# Reading an Antibody Interface: An HxlR-Type Target

The target is an HTH hxlR-type domain-containing protein from Bacteroidota.

Target sequence: MRHTYHDIECCAAKVALDQISGKWKPIIIFHLSAGPRRFSELWREIPRVSKKVMLEQLRQLEAATLVERTVHNGFPPEVTYHLSGKGQQLAPILQQLEQWALTHIEGVVQIS

Starting antibody Fv, numbered sequentially along VH and VL: VH: QVQLQQPGTDLVKPGASVKLSCKASGYTFTFLYWHWVKQRPGQGLEWIGNISLLSGTVNQNEKFKNKATLTVDKSSSTAYMHLSSLTSEDSAVYYCAITWWVIDYWGQGTTLTVSS VL: DIVMTQSQKFMSTSVGDRVSVTCKASQNVGNFLAWYQQKPGQSPKALIYSASNRHSGVPDRFTGSGSGTDFTLTISDVQSEDLTEYFCEQLASGLATFGGGTKLEIK

Predicted starting complex, target first:
Amino acid sequence: MRHTYHDIECCAAKVALDQISGKWKPIIIFHLSAGPRRFSELWREIPRVSKKVMLEQLRQLEAATLVERTVHNGFPPEVTYHLSGKGQQLAPILQQLEQWALTHIEGVVQIS
Amino acid sequence: QVQLQQPGTDLVKPGASVKLSCKASGYTFTFLYWHWVKQRPGQGLEWIGNISLLSGTVNQNEKFKNKATLTVDKSSSTAYMHLSSLTSEDSAVYYCAITWWVIDYWGQGTTLTVSS
Amino acid sequence: DIVMTQSQKFMSTSVGDRVSVTCKASQNVGNFLAWYQQKPGQSPKALIYSASNRHSGVPDRFTGSGSGTDFTLTISDVQSEDLTEYFCEQLASGLATFGGGTKLEIK
């Protein structure tokens, strides 16, 4: 883990945003803030993401230690994804960011 | 602020069906889970199920699979729960709630009385 | 299904005391546990999410702790308005489950 920053004004904030940037990562974190999900359950919740893209996003979120996998005993083994403790602390911050965007950015709310 | 509006009471006869409503107002969120919770007089809380605003996916307590049907109307920000084949065991307060990230908002509940 | 057990249905306490309400899960639920307060004739009010995080506006005297299977809601410096009912709820299985409730009564 690095403690040095390349941008004096926003290095820590930029580092945080880089871990969650992109189309899918905030949406994945949102769904997992409501509880653990199997891959298929999570994929069902995000209708436009391909299986390949979602597996890659989950792998990146695991690498960032924001999401964890739990393997449950049985045959076949059941795997669920859930927010880590770090991810759980991030969820209310993302909620506040979304609230700010809904207030200040036109056209951000497009529910179809 | 965000408010969930539920009718206060409903009186129905055994064997009938009822459709309970829950209308959100005050602000519109992009992602929500709508929950329904049953509470019989003097008893605890019993989770019925939820429905995702984004995908329409329903997660439901197996106990209620043949009793309750959950739907949402995105254009009116209203969730519905249809209860069928009513008996006296269905007399309860029914709460709707929404979850937005870590925030919960609760309706005041609808008191359903099933009586001849 | 994950069963949530609040072993004490009723607990006696006094204003100014410290009281702890317990909740036990039949399976590991990680940190995916919430606490609710319900006053008579009212809808539940969320107190704690993710086992230990207070909701906005919840007084500091409410503290959630625990993880896995054993959880505690602690109320320090109990106030008269706190003498009501408390429920835990697990959120770990994609299916929510409430505990049976614990009612705090005046001693």

All structures and binding outcomes here are computed predictions, with no affinity measurements behind them.

## 1. VH T57K + VL G94M

The starting design is the first reference. Its VH Thr57 packs against target Arg44 and Glu45, while VL Gly94 grazes target Pro36 and Arg37. The replacements are predicted to impair binding severely and are dropped. No reliable pose emerges. Lysine may be repelled by target Arg44, or methionine may crowd a space that suits glycine.

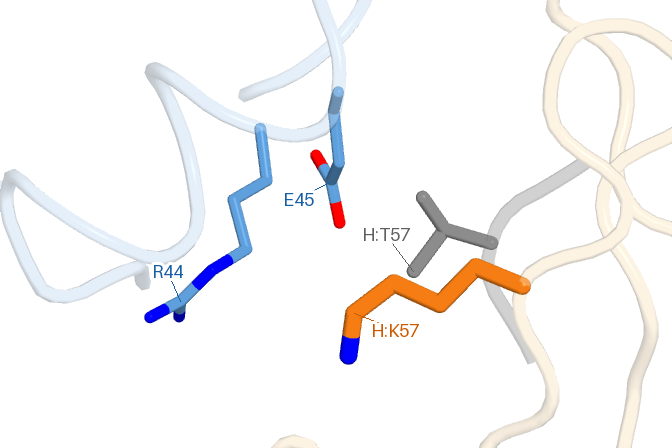
VH T57K beside target Arg44 and Glu45, with the old side chain gray, the new one orange and target residues blue. These views use one predicted model apiece and draw its polar contacts as dashes; the description keeps to bonds found in a majority of the models.

## 2. VH W100Y + VL N31S

VH Trp100 lies against target Gln95, Glu98, Gln99 and Leu102 and hydrogen-bonds to Glu98. VL Asn31 only brushes target Gln88. This candidate comes out behind in the prediction, so the reference stands. Its pose is uncertain, but tyrosine plausibly covers this helical surface less fully than tryptophan.

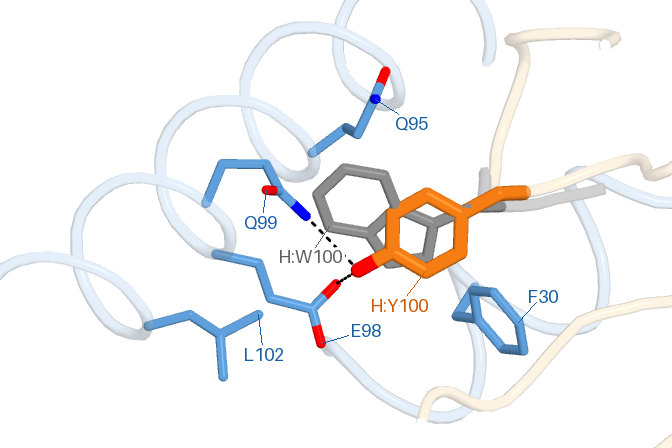
VH W100Y with target Phe30, Gln95, Glu98, Gln99 and Leu102.

## 3. VH L32E + VH S55N

VH Leu32 hardly reaches target Phe30, and VH Ser55 packs against and hydrogen-bonds to target Glu45. Predicted to bind far more weakly, the candidate is discarded. Without a dependable pose, we can only suspect that glutamate is costly in a hydrophobic setting or that asparagine fits poorly in serine's place.

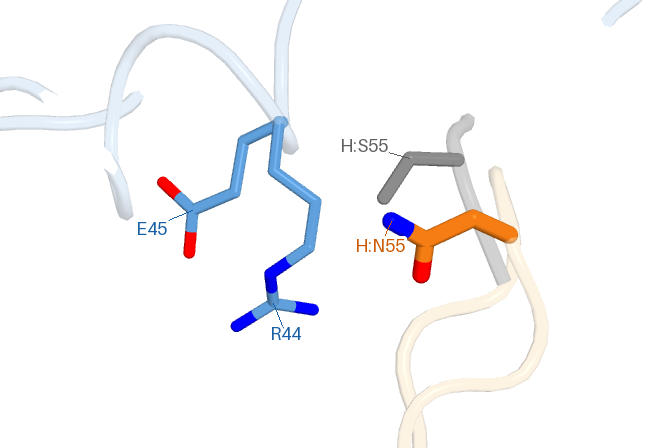
VH S55N near target Arg44 and Glu45.

## 4. VH L32V + VL F32Y

Here VH Leu32, marginal to target Phe30, changes together with VL Phe32, which rests on target Gly35, Pro36, His82 and Gln88. The pair is predicted to improve binding and becomes the reference.

VH Val32 remains marginal. VL Tyr32 keeps the packing on target Gly35, Pro36 and His82 and hydrogen-bonds to the backbone of target Leu32 and Leu83. Elsewhere, VH Trp101 gains target Pro26, VH Val102 gains Ala91, and VL Ser50 gains Gln88. A hydroxyl anchoring the ring is an attractive explanation, though this candidate does not isolate it.

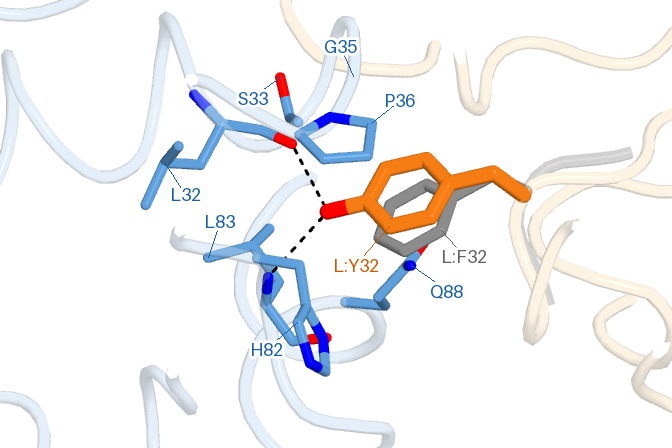
VL F32Y among target Leu32, Ser33, Gly35, Pro36, His82, Leu83 and Gln88.

## 5. VH S55K + VL N53T

In the reference, VH Ser55 sits against target Glu45 and VL Asn53 hydrogen-bonds to target Gln89. The prediction puts this candidate behind, and it is set aside. VH Lys55 merely skims target Arg44 and Glu45, VL Thr53 makes no lasting contact, and VH Trp101 loses target Pro26. Placing a lysine near a glutamate does not guarantee a salt bridge, perhaps especially with an arginine next door.

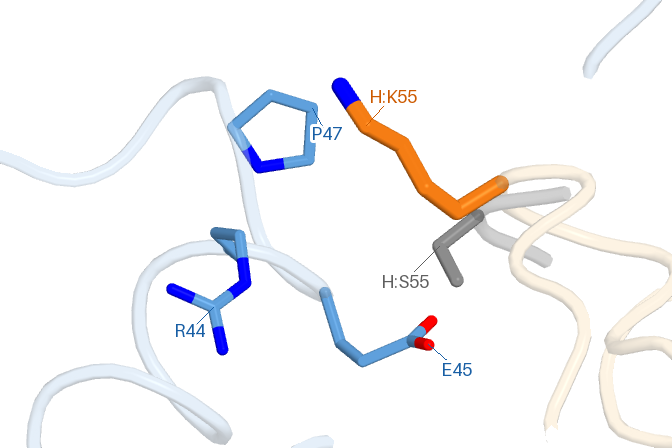
VH S55K with target Arg44, Glu45 and Pro47.

## 6. VH F31I + VL A92G

VH Phe31 packs against target Ile27, Phe30 and Glu98, while VL Ala92 lightly touches target Pro36. The candidate is predicted to bind more tightly and takes over as the reference. VH Ile31 retains target Ile27 and Phe30, and VL Gly92 stays peripheral. A smaller hydrophobic side chain seems sufficient, but the contacts do not explain the gain.

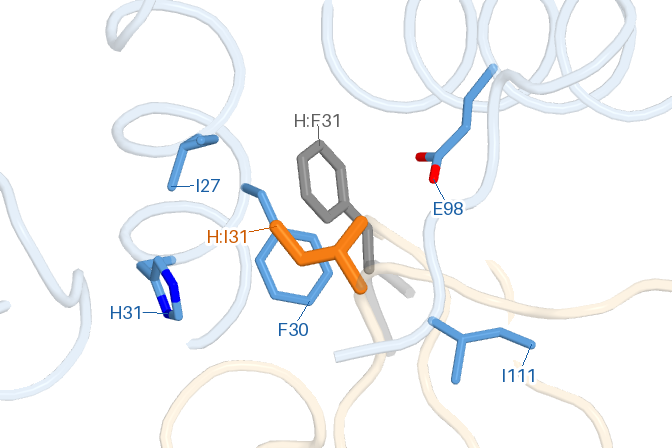
VH F31I with target Ile27, Phe30, His31, Glu98 and Ile111.

## 7. VH T28V + VL Y32Q + VL G92L

VH Thr28 contacts target Val109, VL Tyr32 joins ring packing to backbone hydrogen bonds, and VL Gly92 grazes target Pro36. Together the replacements come out far behind in the prediction, and none is kept. No trustworthy pose results. Glutamine can hydrogen-bond but lacks tyrosine's flat face, a plausible cost, though the other replacements may contribute.

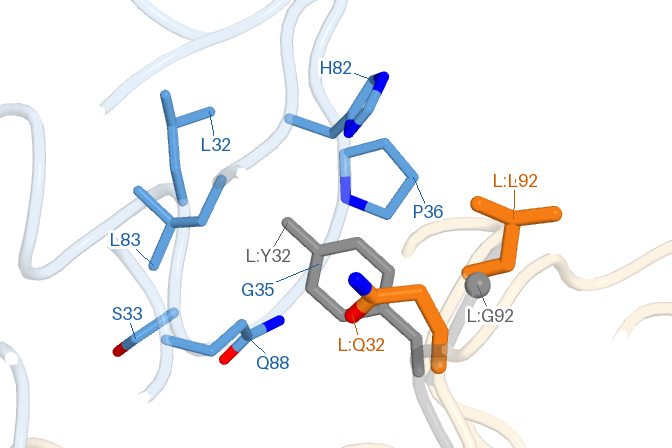
VL Y32Q + VL G92L, laid onto the earlier design's pose, near target Leu32, Gly35, Pro36, His82 and Leu83.

## 8. VH L54Y + VL G30Y + VL L95P

VH Leu54 packs against target Pro47, whereas VL Gly30 and VL Leu95 have no consistent target contact. This candidate comes out ahead in the prediction and is the new reference.

VH Tyr54 reaches target Ile27, His31 and Ile46. VL Tyr30 lies on target Pro36 and His82 and hydrogen-bonds to Thr70, while VL Pro95 stays out of contact. VH Thr57 gains packing on target Arg44, and VH Asn59 hydrogen-bonds to Arg44 and Glu45, although VH Trp100 loses its bond to Glu98. The tyrosines probably help by covering more surface, but their separate shares are unknown.

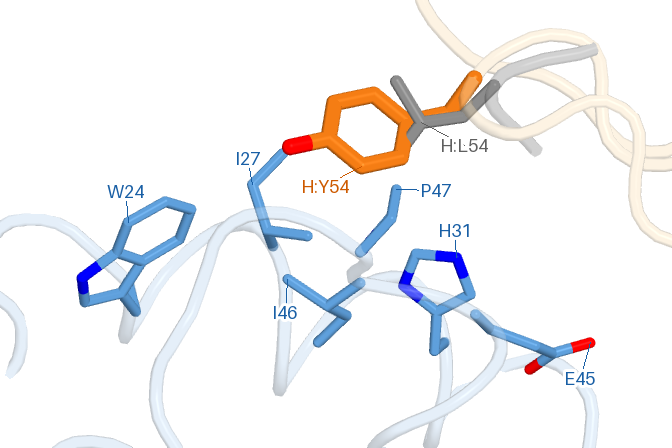
VH L54Y among target Trp24, Ile27, His31, Glu45, Ile46 and Pro47.

## 9. VH Y33D + VL L91V

VH Tyr33 packs against target Phe30, His31 and Ala34 and hydrogen-bonds to Arg37 and Glu45. VL Leu91 skims target Ala34, Gly35 and Pro36. Binding is predicted to weaken, so the reference is unchanged. VH Asp33 keeps only target Phe30, VH Trp101 and VH Val102 lose some contacts, and VL Val91 remains marginal. Aspartate appears too short to span this patch, and its charge may clash with target Glu45.

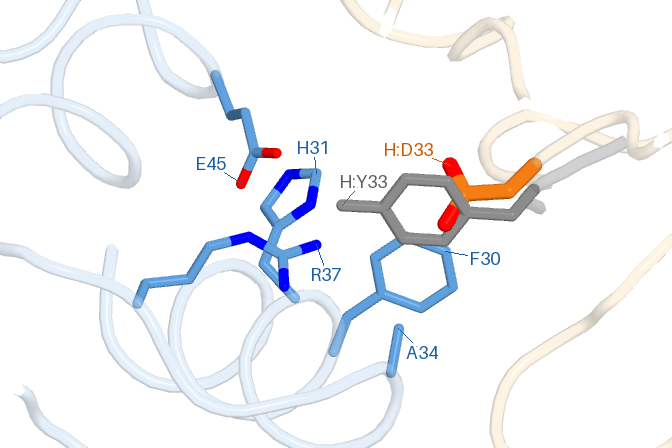
VH Y33D with target Phe30, His31, Ala34, Arg37 and Glu45.

## 10. VL N31S + VL N53T

VL Asn31 brushes target Gln88, and VL Asn53 has no stable contact in the current reference. Predicted binding is essentially unchanged, and the reference stays. The new residues are equally peripheral, though VH contacts with target Arg44 and Pro47 slip. This tolerance suggests that the VH replacements drove the losses in candidates 2 and 5, albeit on earlier references.

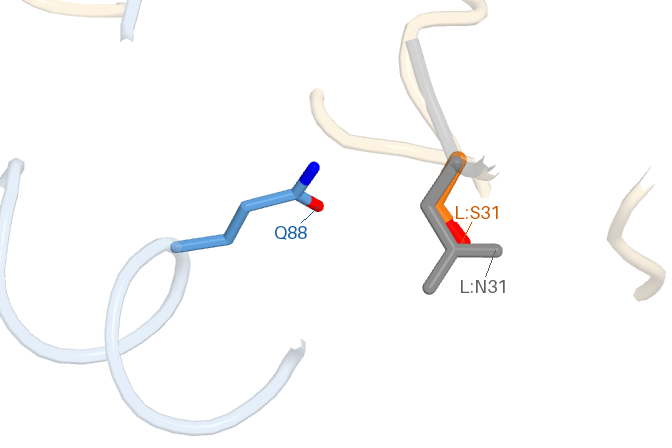
VL N31S beside target Gln88.

## 11. VL N31F + VL L91I

VL Asn31 lies at the fringe of target Gln88, and VL Leu91 at the fringe of target Ala34, Gly35 and Pro36. The candidate comes out level in the prediction and is not adopted. VL Phe31 packs against target Gly85 and Gln88, and VL Ile91 against Ala34. Other contacts appear, but VH Thr57 loses target Arg44 and VH Val102 loses Ala91, so gains and losses may cancel.

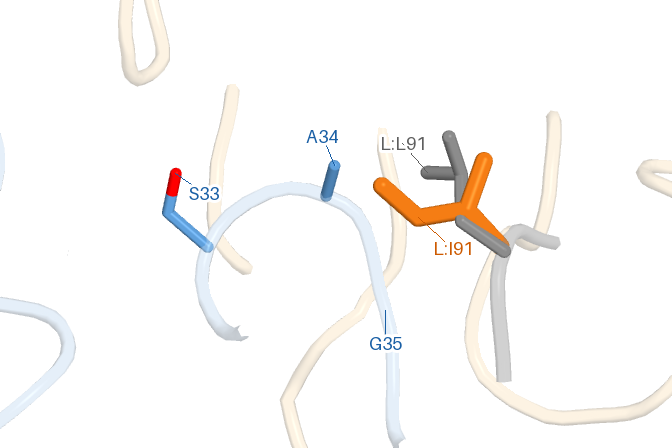
VL L91I with target Ser33, Ala34 and Gly35.

## 12. VH I103F + VL Y32F

VH Ile103 touches target Gln95. VL Tyr32 packs along target Leu32, Ser33, Gly35, Pro36 and His82 while bonding to the backbone of Leu32 and Leu83. These replacements are predicted to impair binding and are not retained.

VH Phe103 adds target Pro92, but VL Phe32 cannot make the backbone hydrogen bonds. The contacts that VH Trp101, VH Val102 and VL Ser50 gained in candidate 4 also vanish. This mirror image strengthens the case for the hydroxyl, without excluding a cost from VH Phe103.

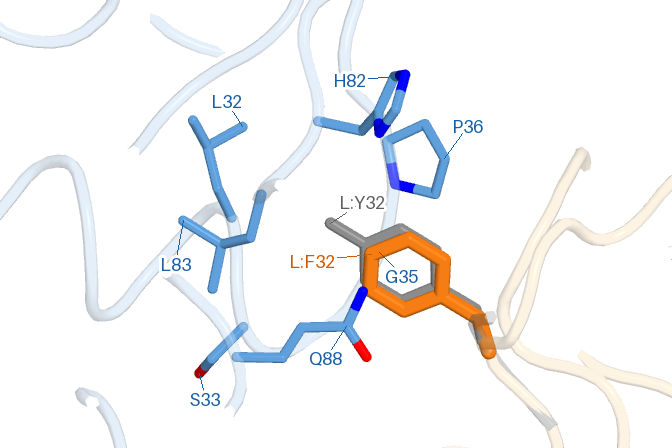
VL Y32F among target Leu32, Ser33, Gly35, Pro36, His82, Leu83 and Gln88.

## 13. VH T57V + VL N53T + VL G94P

VH Thr57 rests against target Arg44 and Glu45, while VL Asn53 and VL Gly94 lack steady contacts. The prediction shows little difference, and the reference holds. VH Val57 packs as threonine did, and neither new VL residue engages the target. Valine has nearly threonine's shape, so the hydroxyl looks dispensable here.

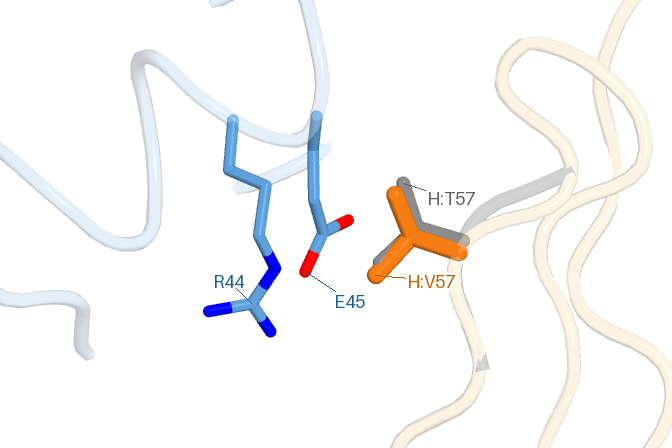
VH T57V beside target Arg44 and Glu45.

## 14. VH S55D + VL S50Q

VH Ser55 contacts target Glu45 and Pro47, and VL Ser50 contacts target Gln88. The candidate is predicted to bind more weakly and is left behind. Both new residues preserve the packing, and VL Gln50 adds a hydrogen bond to the backbone of target Gln88. However, VH Tyr27 loses target Gln99 and Leu102. That loss, or repulsion between VH Asp55 and target Glu45, may outweigh the new bond.

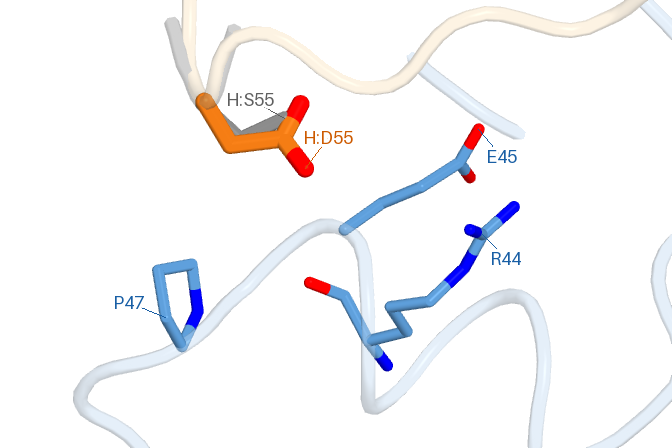
VH S55D with target Arg44, Glu45 and Pro47.

## 15. VH S55T + VL Y32R

VH Ser55 adjoins target Glu45 and Pro47, and VL Tyr32 is anchored to the backbone of target Leu32 and Leu83. A large loss of binding is predicted, so both replacements are dropped. The complex cannot be modelled with confidence. Flexible, charged arginine is probably a poor substitute for the ring, and even threonine's added methyl might be unwelcome.

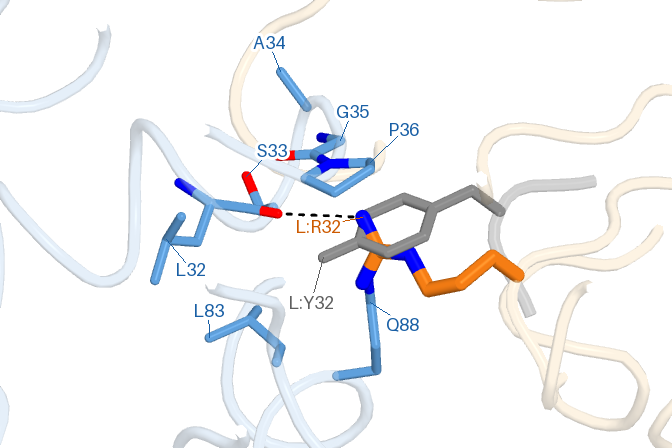
VL Y32R near target Leu32, Ser33, Ala34, Gly35, Pro36, Leu83 and Gln88.

## 16. VH Y33P + VH T57D

VH Tyr33 links the patch around target Phe30 to Arg37 and Glu45, while VH Thr57 packs against target Arg44 and Glu45. This candidate falls far behind in the prediction, leaving the reference in place. No convincing pose is found. Proline removes both the aromatic ring and its hydroxyl and may distort the loop, while aspartate brings negative charge toward target Glu45.

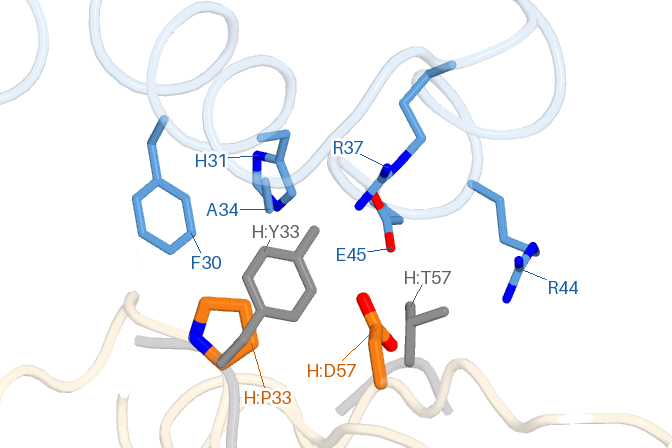
VH Y33P + VH T57D, laid onto the earlier design's pose, with target Phe30, His31, Ala34, Arg37, Arg44 and Glu45.

## 17. VH S52I + VH T57V + VL L91Y

VH Ser52 grazes target His31, VH Thr57 contacts target Arg44 and Glu45, and VL Leu91 skirts target Ala34, Gly35 and Pro36. Predicted binding is about the same, and the reference is kept. VH Ile52 packs against target His31 and Glu45, VH Val57 preserves the old contacts, and VL Tyr91 meets target Ala34. Meanwhile VH Tyr27 loses packing and VH Tyr33 trades its hydrogen bond from target Glu45 to His31, apparently leaving no net benefit.

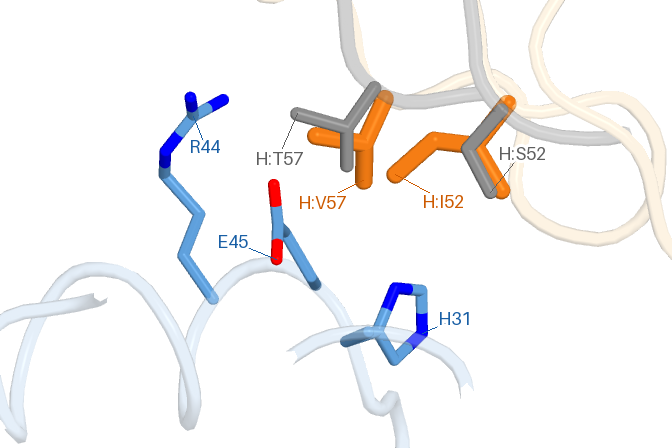
VH T57V + VH S52I with target His31, Arg44 and Glu45.

## 18. VH Y54V + VH W100R

VH Tyr54 covers target Ile27, His31 and Ile46, and VH Trp100 covers target Gln95, Glu98, Gln99 and Leu102. The pair is predicted to impair binding and is not carried forward. VH Val54 only brushes target Glu45 and Pro47. VH Arg100 touches target Phe30 and forms a salt bridge with Glu98, but gives up tryptophan's packing. The charge pair seemingly cannot repay the lost aromatic surfaces.

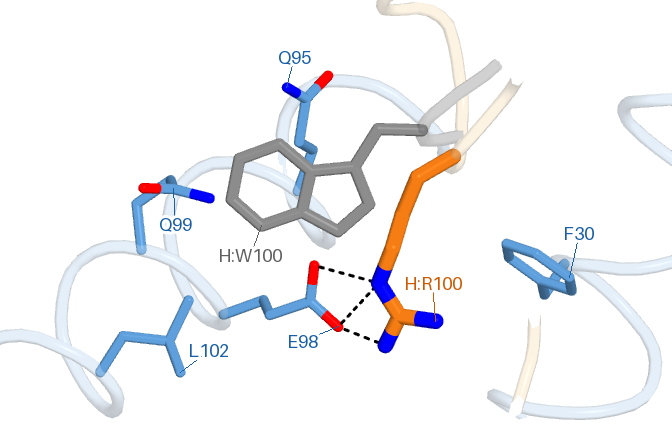
VH W100R with target Phe30, Gln95, Glu98, Gln99 and Leu102.

## What the predictions favor

The best design is candidate 8, which carries VH F31I + L32V + L54Y and VL G30Y + F32Y + A92G + L95P. It is predicted to bind far more tightly than the starting design, with a confidently modelled interface.

Final sequence: VH: QVQLQQPGTDLVKPGASVKLSCKASGYTFTIVYWHWVKQRPGQGLEWIGNISLYSGTVNQNEKFKNKATLTVDKSSSTAYMHLSSLTSEDSAVYYCAITWWVIDYWGQGTTLTVSS VL: DIVMTQSQKFMSTSVGDRVSVTCKASQNVYNYLAWYQQKPGQSPKALIYSASNRHSGVPDRFTGSGSGTDFTLTISDVQSEDLTEYFCEQLGSGPATFGGGTKLEIK

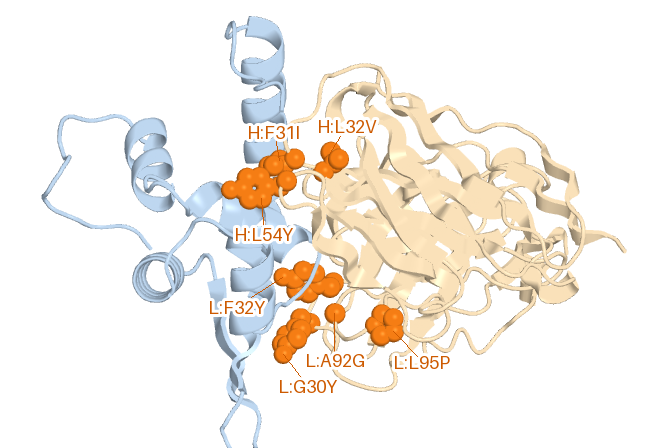
The final complex, with the target pale blue, the binder pale orange and side chains that differ from the start as orange spheres.

The predictions favor large aromatic residues, often combining packing with hydrogen bonds. VH Trp101, never replaced, packs among target Pro26, Ile29, Phe30, Ala91, Leu94 and Gln95, with VH Trp100 along the helix from Gln95 to Leu102. VH Tyr33 bridges target Phe30, Arg37 and Glu45, and VL Tyr32 bonds to the backbone of target Leu32 and Leu83. VH Tyr54 and VL Tyr30 extend coverage toward target Ile46 and Thr70, respectively.

Around them, compact side chains are favored: hydrophobic isoleucine at VH 31, serine at VH 55, and threonine or valine at VH 57. VL positions 31, 53 and 91 tolerate some variety without predicted gain.

The predictions argue against shrinking the key aromatics, removing the VL Tyr32 hydroxyl, enlarging VH Ser55, or placing either charge at VH 55 or 57 beside target Arg44 and Glu45. Because replacements always came in groups, these preferences remain inferences.